Minibinder design against the capsid protein of Beihai levi-like virus 32

The binder covers a surface of the Beihai levi-like virus 32 capsid protein made of beta strands and their adjoining loops, where nonpolar side chains lie among polar and charged ones.

Target sequence: MSKPIAIFKLRELSSDSTLFTLPGHSVTLPNTLGIVSHLPTPRKGNPGTVKTMRNLRKTILLGAGTASERAVPIVIKTETSFPVGTTEEDRAEVLKQMASFLIEEVKNNQELAYSGYVQDKYFIEDLVITE

Starting design, a helical minibinder of 91 residues: SEQAEEIYLYTLSLVDMEFDDPEESEELVRRALEWMIRNPGPPDPDAPVDSEEERKFRRIYIRVYRVMREKFGLSEEQILEVLREALRLLQ

In silico complex, binder last:
């Protein structure tokens, strides 16, 4: 068995929500993944859409051990919107596309998310991600 | 307690989702918990609320209350105690 990339410890499970903690989590410096799903509401001619929100929070301590020490949150939120009737293959393709971009961001583009510059710094040509 | 820690963390995650303001989330959790304590008992999704903020607190409370009733099996008095204990974790 290969080494796991991440470990999510289950803290809460209900019919439409889940809460995990990650290693290093504490009550004062939370590191959690929350997931909430909203069931489709069928309407005339439209069977609806499943919407799922995910919130990954890591509260970190800036300036630990100094007079300027403070806790600040890093948050990634994602929402998927999957209409009833879409195929597993199509949903998986979209999920993989987003995952590959986030991995690429770690390797090359972190400054997009951190610096807020979209076109001036990072996107002067097509972005091709293989795998 | 472990239950109060779980409720605090769950509420924090839900507040992050509802308000999209992570730097203010701990203050919003405090206000949400205070609102829940002031509005005890099973939340009514159709009852009127005074503001959009309170509408979001009610949505959060629907999920938090369900955990305390269904997973933890708590009475109404115990629910209030867990909410008060969770509120103390912010202090």
């Amino acid at each position: 068995m290969s080494k796991p990339i991440a470990i999510f410890k289950l803290r809460e499970l209900s019919s439409d929500s889940t809460l995990f903690t990650l290693p290093g989590h504490s009550v004062t410096l939370p590191n959690t993944l929350g997931i909430v799903s909203h069931l489709p509401t069928p309407r005339k001619g439209n069977p609806g859409t499943v919407k799922t929100m995910r919130n990954l929070r890591k509260t970190i301590l800036l300036g630990a051990g100094t007079a300027s020490e403070r806790a600040v949150p890093i948050v990634i939120k994602t929402e998927t919107s999957f209409p009833v009737g879409t195929t597993e293959e199509d949903r998986a393709e979209v999920l993989k596309q987003m995952a590959s971009f986030l991995i690429e961001e770690v390797k090359n583009n972190q400054e997009l998310a951190y610096s807020g510059y979209v076109q001036d710094k990072y996107f002067i040509e097509d972005l091709v991600i293989t795998e | 307690s472990e239950q109060a820690e779980e409720i605090y963390l769950y509420t924090l995650s839900l507040v992050d989702m509802e308000f999209d303001d992570p730097e203010e989330s701990e203050e919003l959790v405090r206000r949400a918990l205070e609102w829940m304590i002031r509005n005890p008992g099973p939340p009514d999704p159709d009852a009127p609320v005074d503001s959009e903020e309170e509408r979001k607190f009610r949505r959060i409370y629907i999920r938090v209350y369900r955990v305390m009733r269904e997973k933890f099996g708590l009475s109404e008095e115990q629910i209030l105690e867990v909410l008060r204990e969770a509120l103390r974790l912010l202090q």

The binder's first helix makes most of the contacts, with others coming from the following loop, the start of helix 2 and helix 3. Each round makes substitutions in the best design so far, called the parent, and is compared with it. Every structure here, and every gain, loss or lack of change, is estimated by computation rather than measured.

Round 1. E6M and M17D alter helix 1. Binder E6 lies near the like charge of target E12, while M17 rests against target G34, I35, V36, M53 and N55. Predicted binding is reduced. M6 leans on E12, and D17 keeps V36 and hydrogen-bonds to target H38 but leaves the rest of the patch. Binder D16 also loses its hydrogen bond to N55. A short, charged side chain on a largely nonpolar patch is the likelier cost, though the substitutions are not separated.

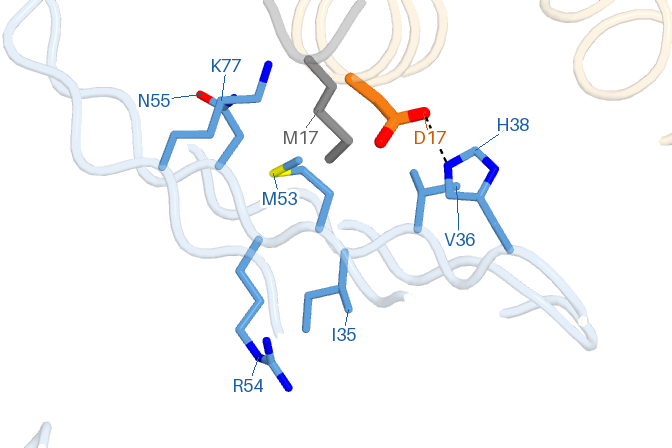
M17D near target V36, H38, M53 and N55, with the old side chain gray, the new one orange and target residues blue. Throughout, dashed lines are the polar contacts of just the one model drawn; the text counts only contacts that most of the models share.

Round 2. Y10Q and D16S also fall in helix 1. Binder Y10 touches and hydrogen-bonds to target S17. Binder D16 hydrogen-bonds to target N55, forms a salt bridge with R57 and has a backbone hydrogen bond with K77. The pair is predicted to be very damaging, and the variant cannot be placed reliably on the target. Serine lacks the charge to pair with R57, a plausible cause, but losing the aromatic ring may matter too.

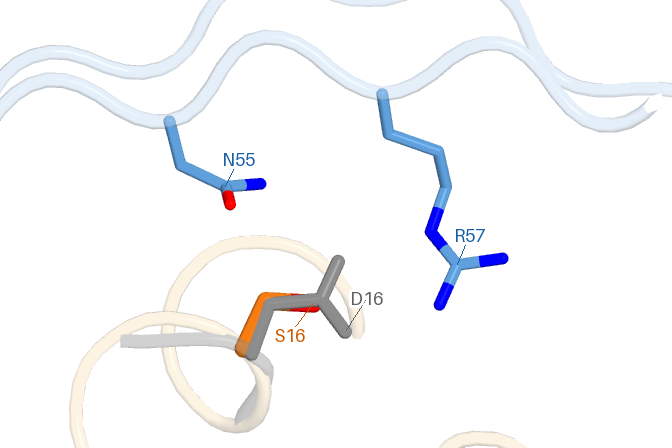
D16S overlaid on the parent's pose, beside target N55 and R57.

Round 3. L9R replaces a helix 1 leucine lying against target H25 and P30. P22Y replaces a helix 2 proline that touches target P73 and V75 and has a backbone hydrogen bond with R57. Together they are predicted to destabilize the complex severely. No dependable binding mode emerges. Both enlarge a compact nonpolar side chain, and one adds a charge, so either could spoil the fit.

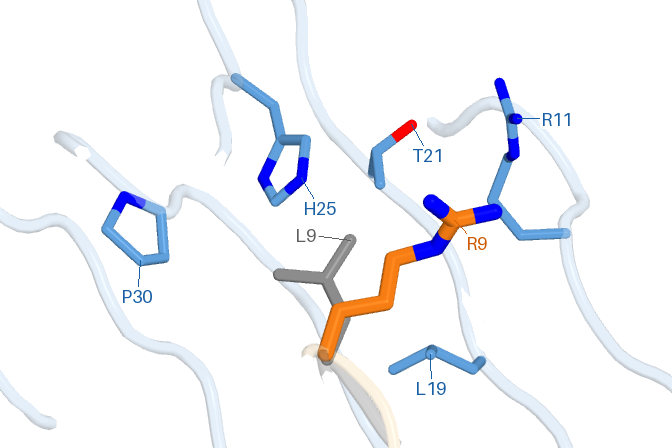
L9R among target R11, L19, T21, H25 and P30.

Round 4. D16L and R66G change both partners of a salt bridge within the binder. R66, in helix 3, pairs with binder D16, which also engages target N55, R57 and K77. Predicted binding is greatly reduced, and the binder's placement becomes uncertain. Leucine cannot supply the carboxylate's polar interactions, and glycine may weaken the helix. As in round 2, removing D16 accompanies a large loss, but with a second substitution present.

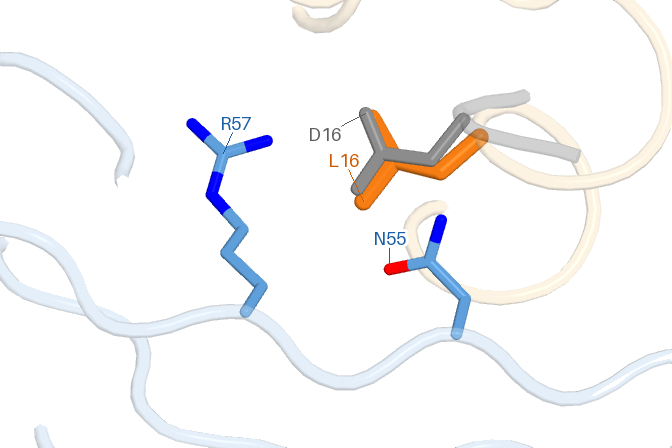
D16L beside target N55 and R57.

Round 5. R66K alone changes the helix 3 arginine that pairs with binder D16. It is predicted to be tolerated, with essentially no change, and the parent stays. K66 only grazes target S15, and the salt bridge is no longer seen. That particular pairing therefore seems dispensable, at least when the position stays positively charged.

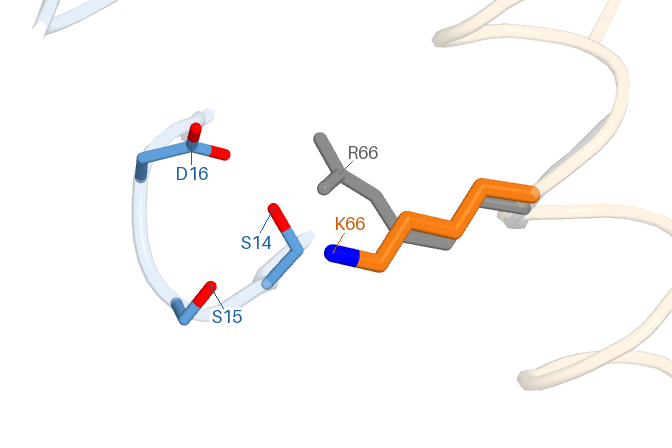
R66K near target S14, S15 and D16.

Round 6. E5R reverses the charge of a helix 1 residue touching target V27, and V67F enlarges a helix 3 residue touching target E12. The combination is predicted to be damaging. Both new side chains keep those neighbors, and binder E6 gains a salt bridge with target R11. The contacts do not explain the decline.

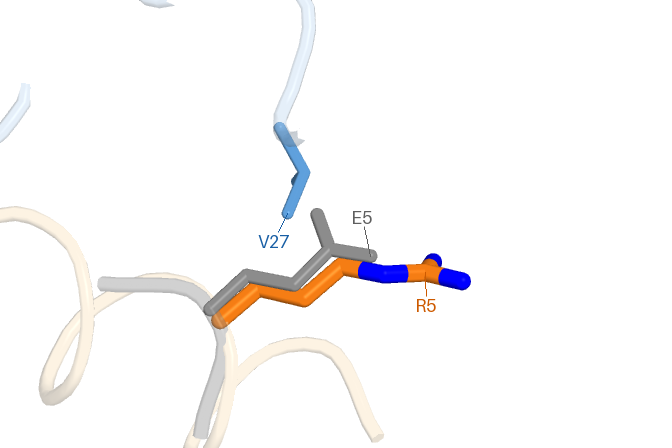
E5R beside target V27.

Round 7. E23L replaces a helix 2 glutamate that rests against target P73. This single substitution is predicted to destabilize the complex, and it leaves the binding geometry in doubt. Although leucine might seem a natural partner for proline, the glutamate may be serving at a solvent-exposed edge or stabilizing the start of its helix, where negative charge is favorable.

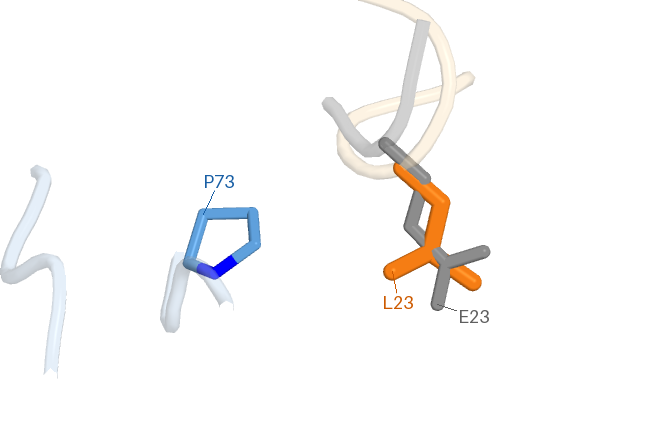
E23L beside target P73.

Round 8. L9Q and P22A revisit the binder leucine against target H25 and P30 and the proline against P73 and V75. Predicted binding is reduced, again without a trustworthy placement. Glutamine makes position 9 polar, while alanine gives up the ring's surface and rigidity. Taken with round 3, this suggests that at least one of the original residues matters, without showing which.

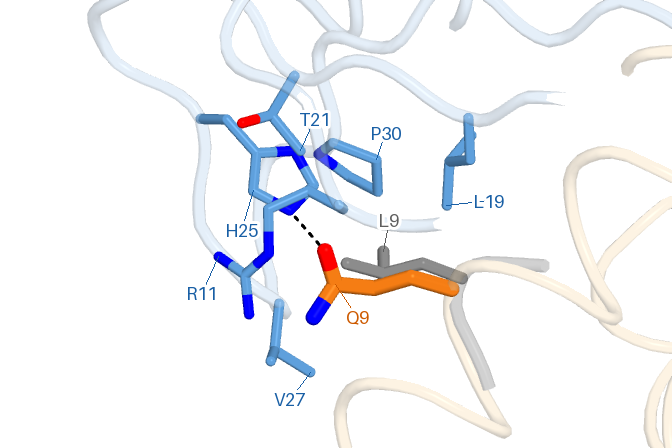
L9Q among target R11, L19, T21, H25, V27 and P30.

Round 9. Y10F removes the binder hydroxyl at the contact with target S17. K71N shortens a helix 3 lysine that forms a salt bridge with target E12 and hydrogen-bonds to the R11 backbone. Predicted binding is improved, and both substitutions enter the parent. F10 still lies against S17, N71 brushes E12 and L13, and binder R63 gains a hydrogen bond to S17. Removing the hydroxyl may free S17 for that partner, but neither substitution can be credited alone.

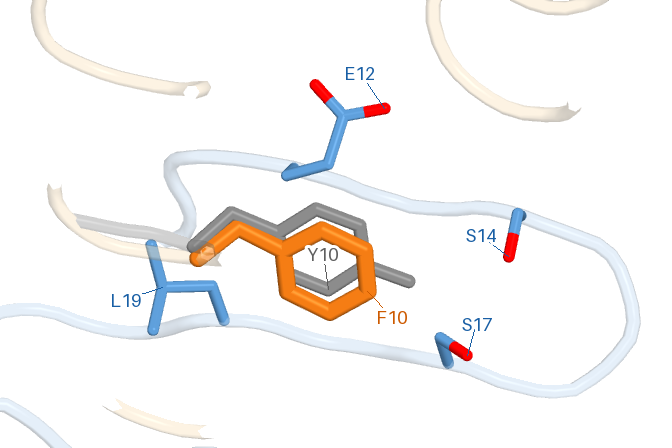
Y10F among target E12, S14, S17 and L19.

Round 10. L28R changes a helix 2 residue with no persistent contact with the target. It is predicted to be advantageous and is carried forward. R28 also stays clear of the target. Elsewhere, binder F19 gains a backbone hydrogen bond with target K77, and binder R63 loses one to the S37 backbone. The effect is presumably indirect, and the contacts offer no clear explanation.

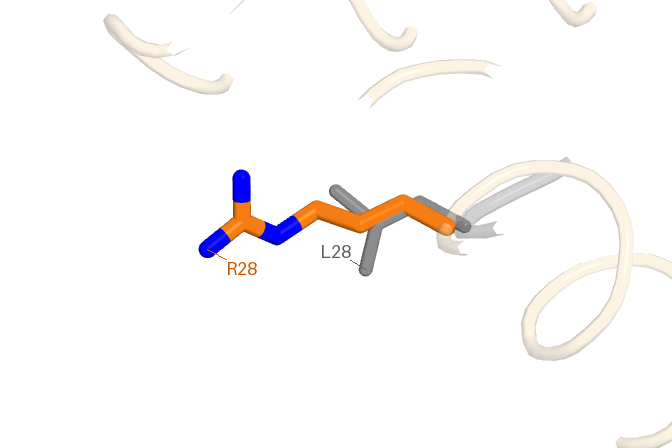
L28R, with no target residue close enough to be drawn.

Round 11. M17Q puts an amide in place of the binder methionine on the target G34, I35, V36, M53 and N55 patch. N71K restores lysine where the parent's asparagine now touches target S14 and hydrogen-bonds to the L13 backbone. The pair is predicted to be strongly damaging. K71 recovers its original interactions, while Q17 hydrogen-bonds to the G34 backbone but abandons I35, V36 and M53. Binder R63 loses hydrogen bonds to target S17 and H38. As in round 1, polar bonding seems a poor exchange for methionine's nonpolar coverage, though the reversion may contribute.

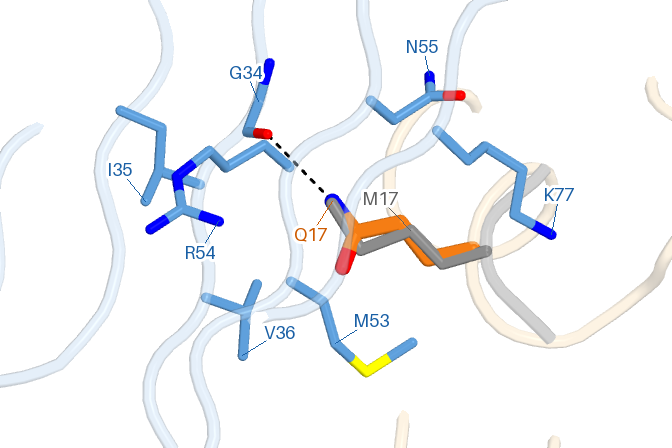
M17Q near target G34, I35, V36, M53, N55 and K77.

Round 12. L14F enlarges a helix 1 leucine that only skims target V36. Predicted binding is reduced. The ring makes fuller contact with V36, but binder F10 shifts from target S17 toward T18 and L19. Binder P22 loses its backbone hydrogen bond with R57, and R63 its bond to S17. In this parent, the extra bulk appears to unsettle other contacts.

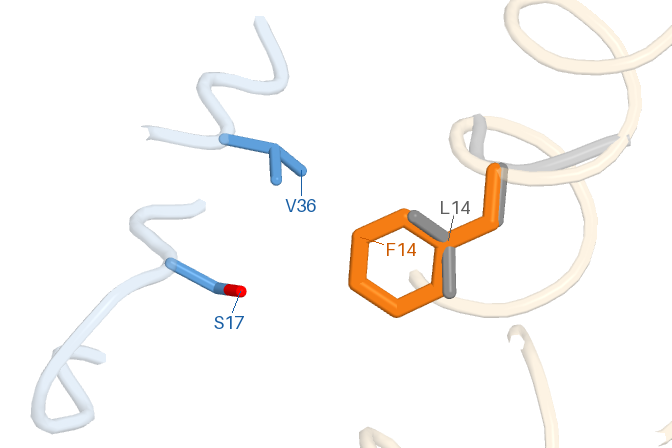
L14F between target S17 and V36.

Round 13. F72Y adds a hydroxyl to a helix 3 ring in marginal contact with target E12. Predicted binding is about unchanged, so the parent keeps F72. Y72 rests against E12 and hydrogen-bonds to it, and binder R63 regains its bond to the target S37 backbone. The new bond to E12 may merely replace one with water.

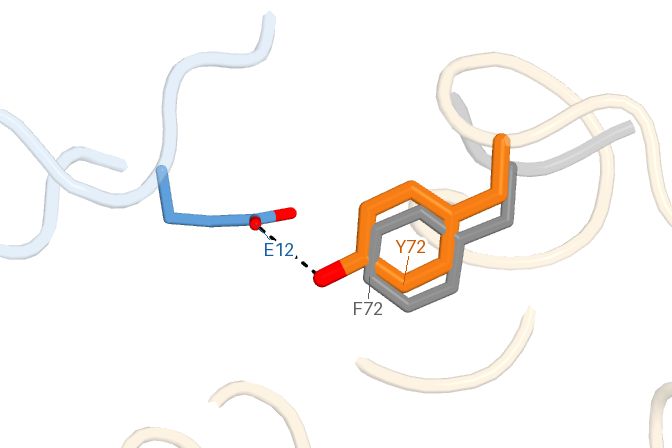
F72Y beside target E12.

Round 14. L9M lengthens the binder side chain against target H25 and P30, and F72D puts an acid in place of the ring near target E12. The result is predicted to destabilize the complex. M9 keeps H25 and reaches T21 and T32 but leaves P30, while D72 sits close to the like charge of E12. Repulsion and the lost P30 contact are both plausible costs, and a new salt bridge from binder E2 to target R11 does not compensate.

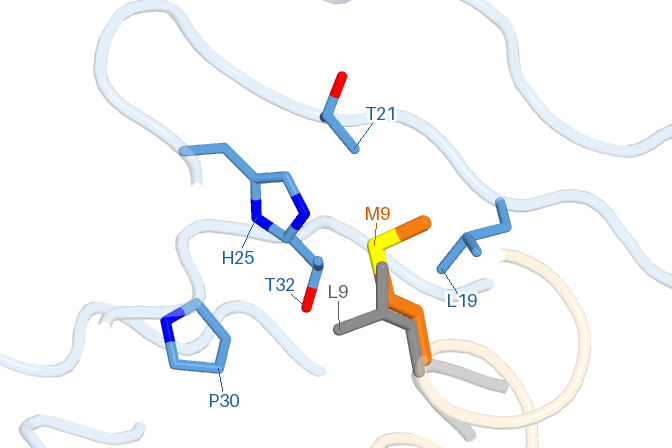
L9M among target L19, T21, H25, P30 and T32.

Round 15. L9F and F10S alter adjacent binder residues, L9 against target H25 and P30 and F10 against target S17. These substitutions are predicted to be damaging. F9 touches H25, S26 and V27 instead of P30, and binder Y8 loses V27. S10 hydrogen-bonds to target E12 but no longer covers S17. The larger residue at 9 may crowd Y8, while serine probably leaves a gap at 10.

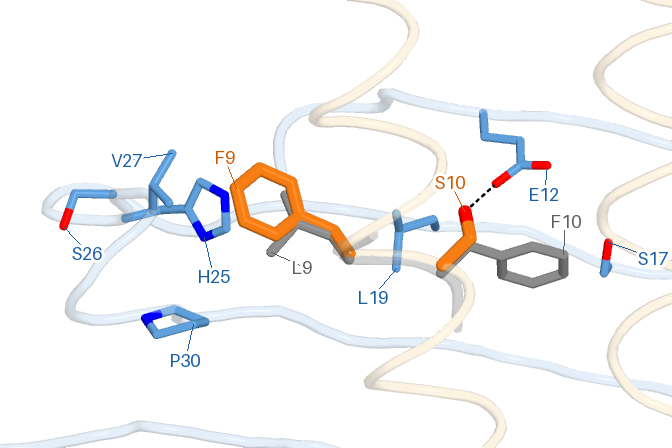
L9F and F10S near target E12, S17, L19, H25, V27 and P30.

Round 16. E6I replaces the binder glutamate near the like charge of target E12, and L14F again enlarges the leucine skimming target V36. Together they are predicted to stabilize the complex, and both join the parent. I6 rests against E12, and F14 against target S17 and V36. Binder E5 gains a salt bridge with R11 and a hydrogen bond to H25, and L9 reaches L19, although R63 loses S17. Because L14F alone was unfavorable in this same parent, E6I makes the difference, perhaps by relieving repulsion and letting helix 1 settle. Whether it needs F14 is untested, and the loss with E6M and M17D in round 1 shows that removing this charge guarantees nothing.

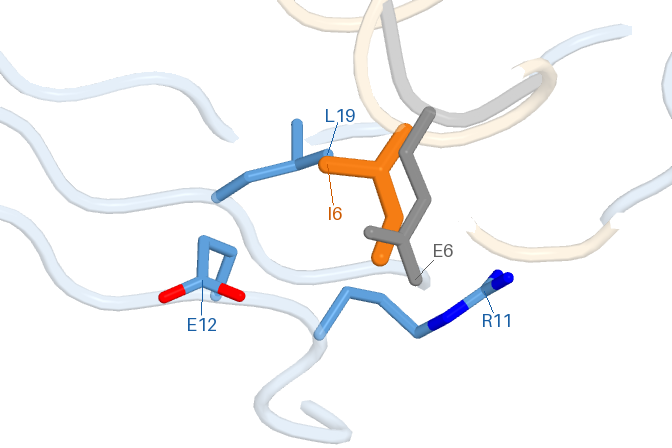
E6I near target R11, E12 and L19.

Round 17. V67A trims a helix 3 valine in light contact with target E12 and S14. Predicted binding is reduced. A67 still grazes E12 and binder F72 now leans on it, but binder E5 loses its bonds to R11 and H25, and L9 loses L19. The valine may help hold the helices in position, a role its slight target contact would not reveal.

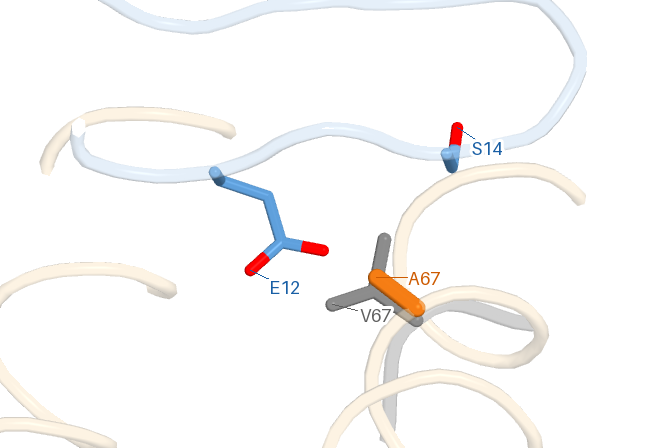
V67A near target E12 and S14.

Round 18. E5R and Y8M change two binder residues lying against target V27, with E5 also bonded to R11 and H25. A large destabilization of the complex is predicted. R5 keeps V27 but loses both polar interactions, and M8 hardly reaches V27. Placing a positive charge near R11 is a likely cost, consistent with round 6, though losing the tyrosine ring could matter as well.

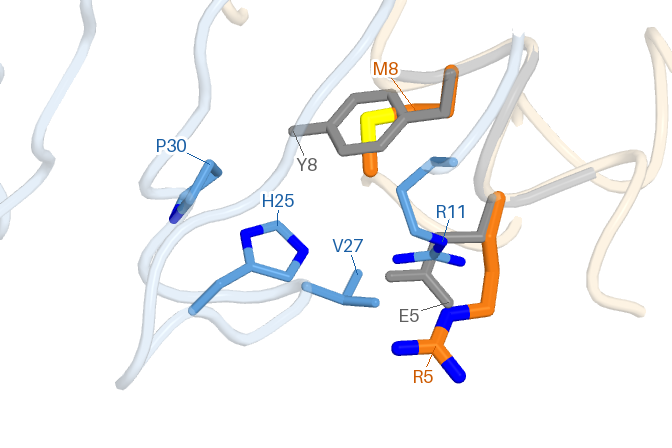
E5R and Y8M near target R11, H25, V27 and P30.

The best design overall comes from round 16 and carries E6I, Y10F, L14F, L28R and K71N. Its predicted binding is greatly improved over the start, and its interface is modelled with confidence.

Final sequence: SEQAEIIYLFTLSFVDMEFDDPEESEERVRRALEWMIRNPGPPDPDAPVDSEEERKFRRIYIRVYRVMRENFGLSEEQILEVLREALRLLQ

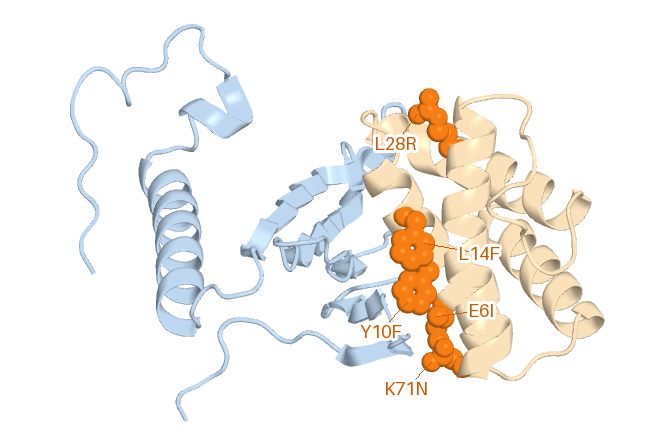
The whole final complex, with the target pale blue, the binder pale orange and side chains that differ from the start as orange spheres.

The predictions favor a binder whose first helix covers this target with well-fitted nonpolar side chains. Binder M17 spans target G34, I35, V36, M53 and N55, L9 meets L19, H25, P30 and T32, and L12 lies on P30 and R57. Aromatic rings suit position 8 against target V27 and position 10 against S17 and L19. A ring at 14, against V36, is favored only alongside I6.

Acidic residues are favored opposite the target's basic ones, with binder E5 at R11, D16 at R57 and D20 at K77. Beside target E12, the preferred design has uncharged residues: I6, V67, N71 and F72, for which tyrosine serves about equally. In helix 2, the predictions support keeping P22 and E23 against target P73, with arginine at 28 away from the interface.

The predictions disfavor polar replacements for M17 or L9, removal of the D16 carboxylate, positive charge at 5, acids near target E12 and trimming V67. Many of these preferences rest on paired substitutions, so they are less certain than the single-substitution results. An added hydrogen bond or salt bridge does not by itself improve predicted binding, especially when nonpolar coverage is given up for it.